The target was the type 1 fimbrial protein from Pseudomonas.

Target sequence: MLIRTLPFLLAIATSLAINTAQAATNGSLNFTGQVNAGTCDLVAGDVNRTVTLPTVKIPDFESSSQAGAIDFEMSAECETDIRNVIFLFTGTPSTASPTLFSNTGTSDGTALWLRGRAPISSATIPANGTEAERSRTIATSNKKAVIPLRASYHKTGVPITAGTFASTMTVSITYN

Starting minibinder sequence: DKEEEYKALLEDLEKNAGEYQGIIGAVYRKATGKEENTLEEDLKIMKIFKKIRNAVAEELKKAQ

Co-folded model of the target and the binder:
């Protein structure tokens, strides 16, 4: 008697589980996913960019505080949802003239003067400035943001000596 | 009311400092007939901008 009732109770428990699965005549279909914002990248030629200043001579600084100006551009390529690119310049201030970027070459008495060019602000990008003062916002056009720049040697107030000139900075982009 | 306006203005000045300094520089070049500012002139413009920013910060402080 007890042995026949135990298989029946097990069959009832199994039937309740099976009946629960069979009782579902409708169900939920759920979809999940993610939509990310687009991105920007510096163009390949600007990731590790070298800008060679014109060769200058010490006498070139007799009539001007700066010499050897060169115009160049940097570019970011963006996906279509990006409206603005913010270029941030970060480097070591010159000890003698901290708004200028330090020269790590063997020459003394000059440092790097960096500024924008029209159509953007031509104001100095100060090496000792805040992030905002060292930043320039460029609107995207045709999936690109192009920042027009000018660099030159500038007197620091220390006597100028012949030698090599080098200055290194980081260019960072953010975008929105 | 006034606090929110000064706070928004201060945030805009700080976020866009380079652009505002450029505007001051453009006005200065037009007034003096120059094509480019010297580094020394840009340093003066940065000081002028700091005075403007600090005046707004002081007004925000009064409004709080």
């Amino acid at each position: 008697m007890l042995i026949r009732t135990l298989p029946f109770l097990l069959a009832i428990a199994t039937s309740l589980a099976i009946n629960t699965a069979q009782a579902a005549t409708n169900g939920s279909l759920n979809f999940t996913g993610q939509v990310n914002a687009g991105t920007c990248d510096l163009v390949a030629g600007d990731v590790n960019r070298t800008v060679t200043l014109p060769t200058v001579k010490i006498p070139d600084f007799e009539s001007s505080s700066q010499a050897g100006a060169i115009d160049f551009e940097m570019s970011a390529e963006c996906e279509t949802d990006i409206r603005n690119v913010i270029f941030l310049f970060t480097g070591t201030p010159s000890t003698a003239s901290p708004t200028l970027f330090s020269n790590t070459g063997t020459s003394d008495g000059t440092a790097l003067w960096l500024r924008g060019r029209a159509p953007i602000s031509s104001a100095t990008i100060p090496a000792n400035g805040t992030e905002a003062e060292r930043s320039r916002t460029i609107a995207t056009s045709n999936k690109k943001a192009v920042i027009p720049l000018r660099a030159s040697y500038h007197k620091t107030g220390v006597p100028i000596t012949a030698g090599t000139f080098a200055s290194t900075m980081t260019v960072s982009i953010t975008y929105n | 009311d006034k606090e929110e306006e000064y706070k928004a203005l201060l945030e805009d000045l700080e976020k866009n400092a380079g652009e505002y300094q450029g505007i001051i520089g453009a006005v200065y070049r037009k007034a003096t007939g120059k094509e480019e500012n010297t580094l020394e002139e840009d340093l003066k413009i940065m000081k002028i901008f700091k005075k403007i920013r600090n005046a707004v910060a002081e007004e925000l402080k009064k409004a709080q």

All structures and binding effects here were computed rather than measured, and could be mistaken.

The first step was p.Asp42Glu + p.Leu43Glu, in the binder's third helix. Asp42 had packed against target Thr124, hydrogen bonding to its side chain and backbone, while Leu43 had rested on target Thr99. With both substitutions introduced, we saw tighter predicted binding, and the pair entered the baseline, the best design so far. Glu42 kept the Thr124 contacts, and Glu43 added a hydrogen bond to Thr99. Elsewhere, binder Glu36 gained a hydrogen bond to target Gln66, and binder Leu39 lost its packing against Thr124. The added bonds may have helped, but this step could not divide the credit.

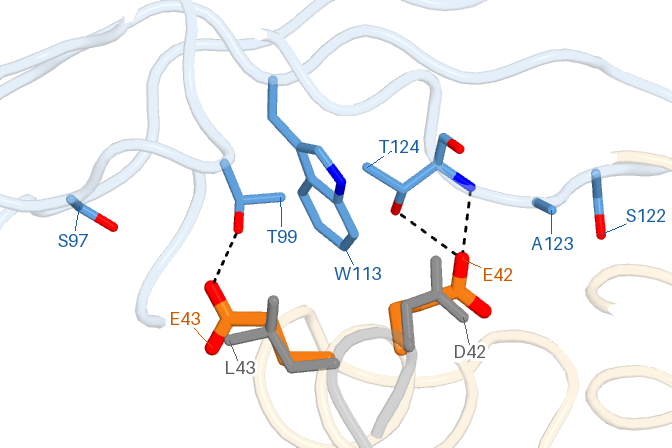
The p.Asp42Glu + p.Leu43Glu substitutions near target Thr99 and Thr124, with old side chains gray, new ones orange and target residues blue. Only one of the repeated predictions is pictured each time, with dashes for its possible hydrogen bonds; some don't hold up in repeat predictions, and the text doesn't count them.

Next came p.Leu39Ser, in the same helix, where leucine had nestled against target Thr99, Leu100, Trp113 and His154. In modelled binding, the variant was severely impaired, and it was dropped. It could not be placed reliably on the target, probably because a small polar serine could not cover this largely hydrophobic patch.

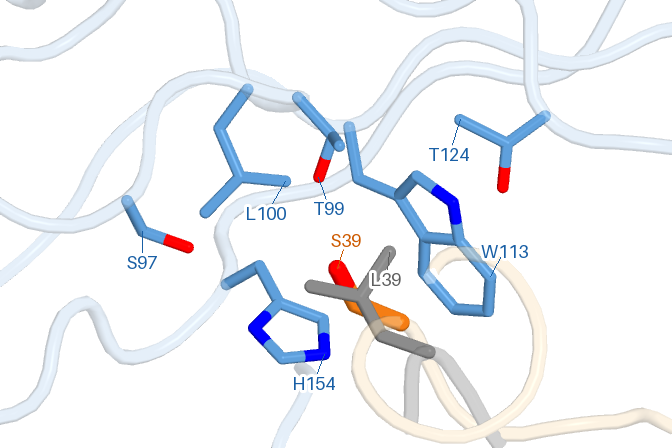
The p.Leu39Ser substitution beside target Thr99, Leu100, Trp113 and His154.

In the second helix, p.Ala17Glu replaced an alanine that had grazed target Ala132 and Glu133. The calculation suggested poorer binding, so alanine stayed. The glutamate packed against both residues but brought its negative charge close to that of Glu133, making repulsion the likely cost.

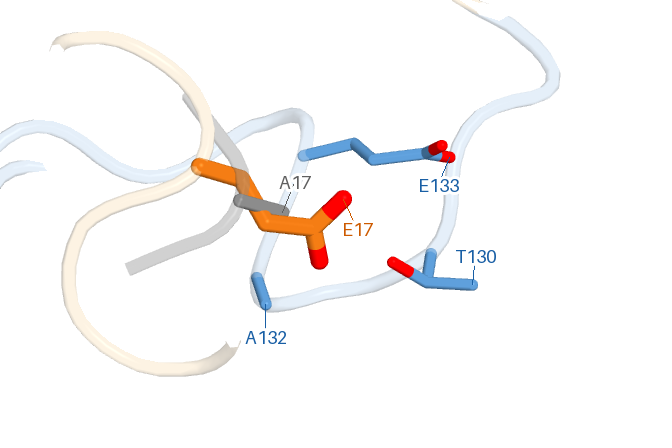
The p.Ala17Glu substitution beside target Ala132 and Glu133.

The p.Glu43Asp step shortened the binder side chain that had hydrogen bonded to target Thr99. It greatly weakened predicted affinity and was not kept. No dependable complex emerged. Since the charge was preserved, the result suggested that an acid here needed glutamate's reach.

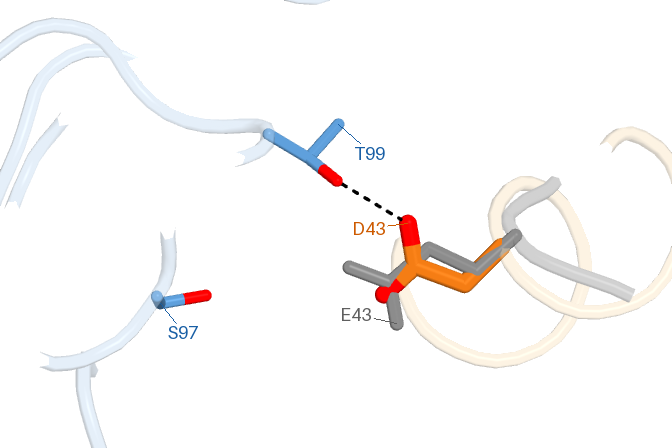
The p.Glu43Asp substitution near target Ser97 and Thr99.

In a binder loop, p.Glu36Val replaced a glutamate that had formed salt bridges with target Arg115 and Arg150 and a hydrogen bond with target Gln66. The variant was expected to associate far less readily than the baseline and was set aside. Its position on the target was uncertain, plausibly because valine offered the arginines no complementary charge.

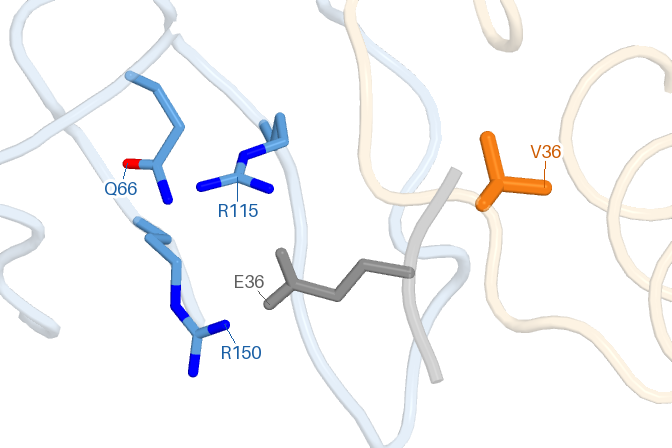
The p.Glu36Val substitution with target Gln66, Arg115 and Arg150.

The following step was p.Arg29Leu + p.Glu42Lys. Arg29, in the second helix, had hydrogen bonded to target Ser122, and Glu42 to target Thr124. On introducing both, we saw much looser predicted binding, and neither was kept. No binding arrangement could be trusted. Reversing the charge at position 42 may have disrupted the Thr124 bonds, although the two effects were not separated.

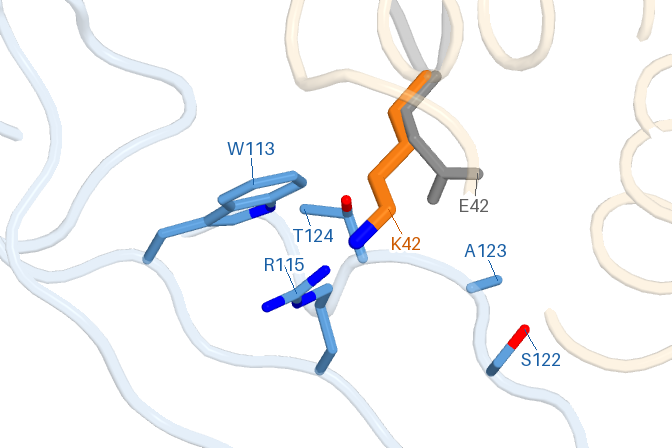
The p.Glu42Lys substitution near target Arg115 and Thr124, with the variant laid onto the earlier design's pose.

With p.Leu39Phe, an aromatic ring replaced the leucine lying against target Thr99, Leu100, Trp113 and His154. In computed binding, the variant was essentially unchanged, and leucine stayed. Phenylalanine covered the same patch, suggesting that either bulky hydrophobic residue could serve. The backbones of binder Gly18 and Gly22 gained hydrogen bonds to target Ser121, and binder Lys50 gained a salt bridge to target Glu133. Binder Gln21 and Glu42 lost their hydrogen bonds to the target, perhaps offsetting those gains.

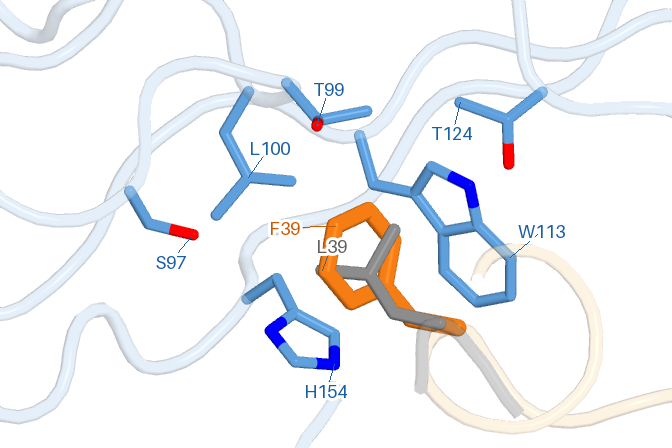
The p.Leu39Phe substitution beside target Thr99, Leu100, Trp113 and His154.

In the first helix, p.Lys15Gln changed a lysine that had only brushed target Ala132. Modelling suggested about the same binding, and the baseline stood. Glutamine made equally faint contact, so this peripheral position seemed to contribute little.

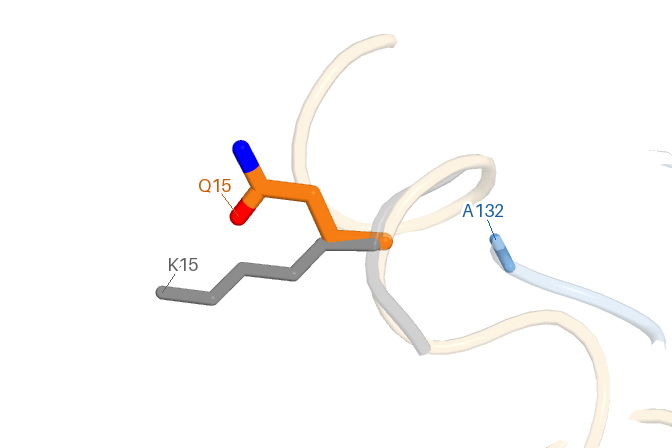
The p.Lys15Gln substitution near target Ala132.

The p.Gln21Phe step, in the second helix, replaced a glutamine that had packed against target Glu133 and hydrogen bonded to it. It greatly improved predicted affinity, and the variant became the baseline. Phenylalanine kept the packing without the hydrogen bond. Binder Lys50 gained a salt bridge to Glu133, while binder Arg29 lost its bond to target Ser122. The ring's broader surface and the new charge pair may have helped, though the contacts did not fully explain so large a gain.

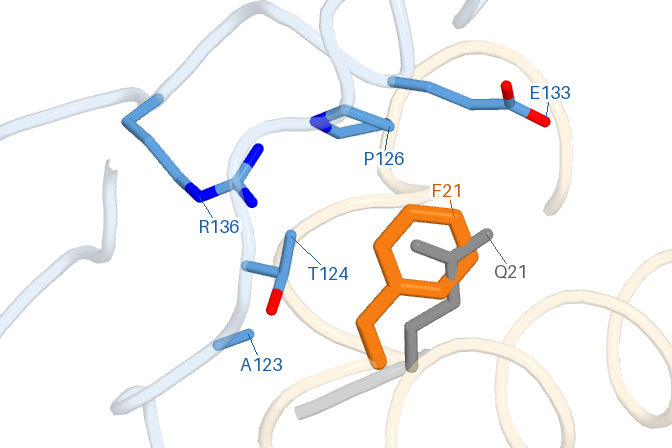
The p.Gln21Phe substitution among target Pro126, Glu133 and Arg136.

Back in the binder loop, p.Asn37Glu replaced an asparagine in marginal contact with target Trp113. This variant was predicted to associate much less readily than the baseline and was discarded. It had no reliable placement, and such a slight original contact did not explain the loss. Asparagine may have supported the loop's shape.

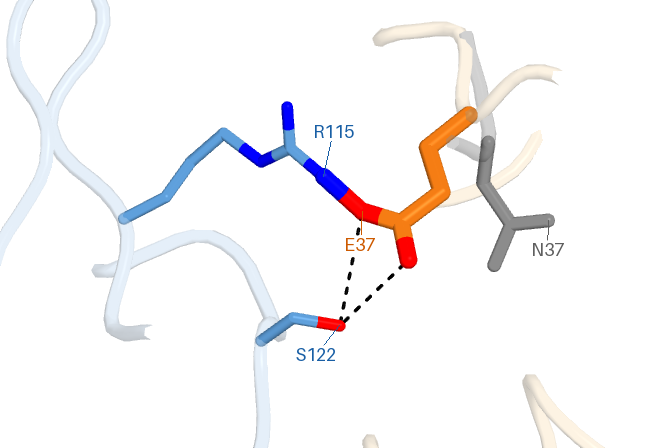
The p.Asn37Glu substitution near target Arg115 and Ser122.

Then p.Arg29Gln altered the second-helix arginine, which by now only skimmed target Ser122. With glutamine introduced, we saw roughly steady predicted binding, and arginine was retained. Gln29 made no persistent contact with the target, suggesting that this baseline depended little on the position.

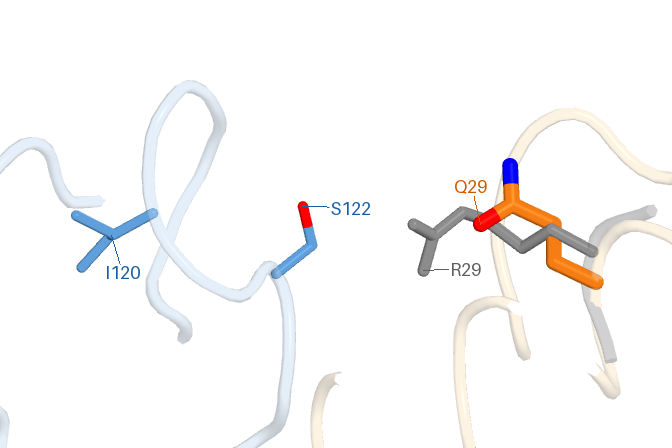
The p.Arg29Gln substitution near target Ile120 and Ser122.

The p.Gly22Tyr step put a large ring on the second helix, where glycine had lightly touched target Ser121, Ser122 and Ala123. In modelled binding, the variant was impaired, so glycine stayed. Tyrosine packed against both serines, but binder Glu36 lost its bond to target Gln66, and binder Lys50 its salt bridge to target Glu133. The added bulk probably shifted the binder.

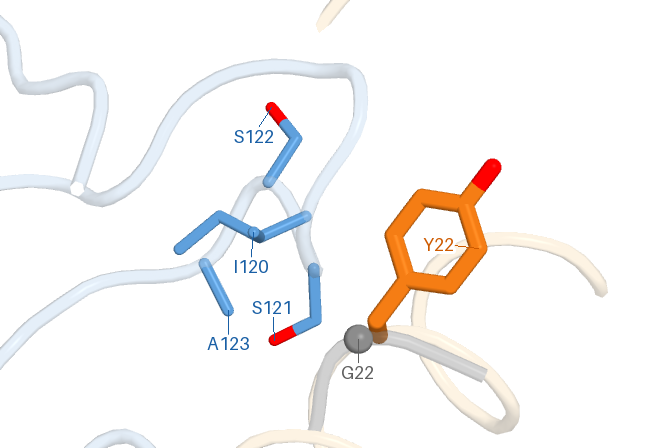
The p.Gly22Tyr substitution beside target Ser121, Ser122 and Ala123.

With p.Glu43Leu, the starting residue replaced the glutamate bonded to target Thr99. The calculation pointed to poorer binding, and the reversal was rejected. Leucine still packed against Thr99, and binder Met46 gained packing against target Thr124, but the hydrogen bond was gone. This isolated one part of the first step and supported a role for that bond.

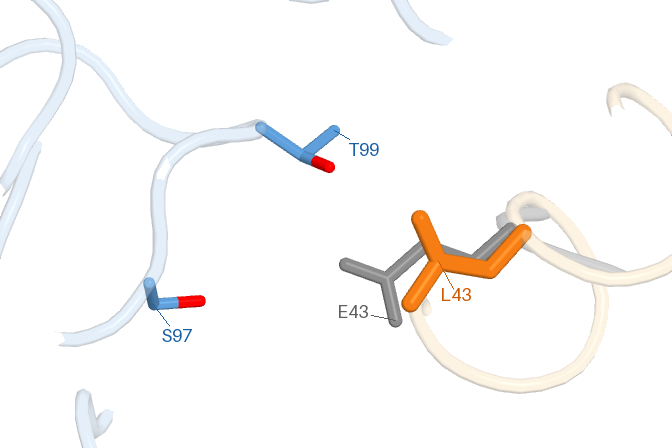
The p.Glu43Leu substitution near target Ser97 and Thr99.

In the second helix, p.Gly18Leu enlarged a glycine that had just reached target Ala123 and Arg136. It sharply weakened predicted affinity and was not carried forward. No convincing complex was found, possibly because leucine had no room where the helix approached the target.

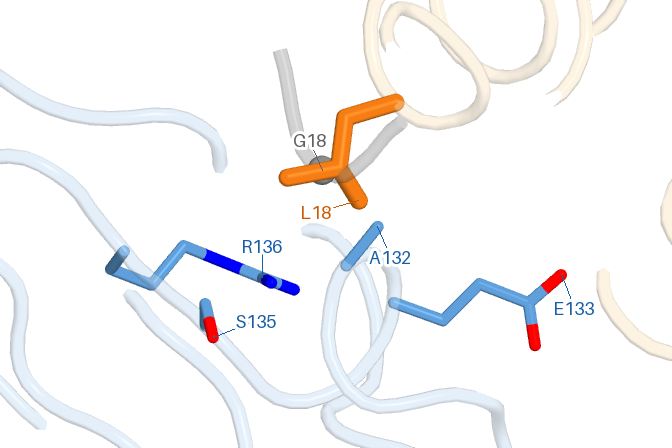
The p.Gly18Leu substitution near target Glu133 and Arg136.

The p.Glu43Lys step reversed the charge of the binder residue bonded to target Thr99. The variant was expected to associate less readily than the baseline, so glutamate remained. Lysine only grazed target Ser97 and Thr99, and binder Lys50 lost its salt bridge. New contacts from binder Ala17, Gly18 and Arg29 apparently did not compensate. Together with aspartate and leucine, lysine suggested that position 43 needed both length and a hydrogen bond acceptor.

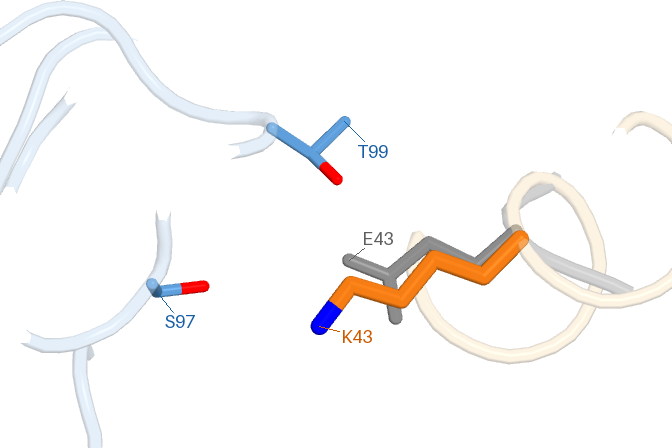
The p.Glu43Lys substitution near target Ser97 and Thr99.

Near the start of the second helix, p.Ala17Pro replaced an alanine that now rested against target Glu133. With proline introduced, we saw tighter predicted binding, and it joined the baseline. Proline packed against both target Ala132 and Glu133, and the backbones of binder Gly18 and Gly22 gained hydrogen bonds to target Ser121, although binder Lys50 lost its salt bridge. Proline probably added contact without glutamate's repulsion, and its rigid ring may have steadied the helix's first turn.

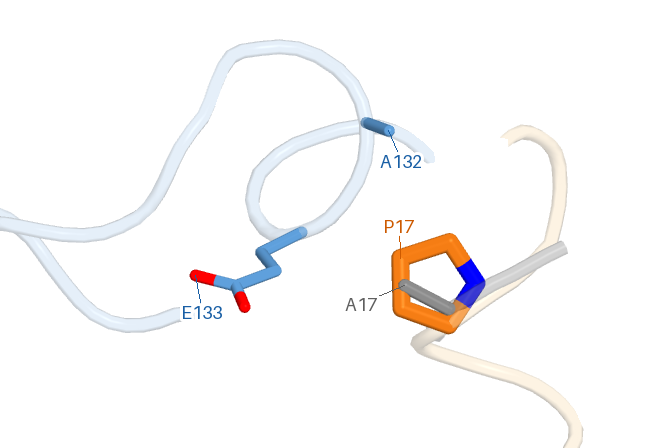
The p.Ala17Pro substitution beside target Ala132 and Glu133.

The best design overall carried p.Ala17Pro + p.Gln21Phe + p.Asp42Glu + p.Leu43Glu. It had a confidently modelled interface and was predicted to bind far better than the start.

Final sequence: DKEEEYKALLEDLEKNPGEYFGIIGAVYRKATGKEENTLEEEEKIMKIFKKIRNAVAEELKKAQ

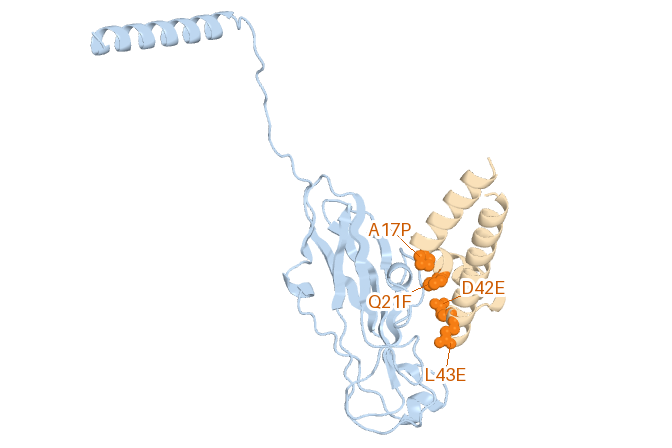
The whole final complex, with the target pale blue, the binder pale orange and the side chains that differ from the start as orange spheres.

On the binder's second helix, the predictions favored proline at 17 against target Ala132 and Glu133, phenylalanine at 21 against Glu133, and glycines at 18 and 22, whose backbones bonded to target Ser121. In the loop, they favored glutamate at 36, facing target Arg115, Arg150 and Gln66, with asparagine kept at 37. On the third helix, they favored leucine or phenylalanine at 39 for the patch around target Leu100 and Trp113, and glutamates at 42 and 43 to accept hydrogen bonds from target Thr124 and Thr99. Binder Met46, never varied, rested on target Pro126.

The predictions argued against negative charge at binder position 17 or 37, bulk at 18 or 22, loss of the acid at 36, a small polar residue at 39, and a shorter, nonpolar or positive side chain at 43.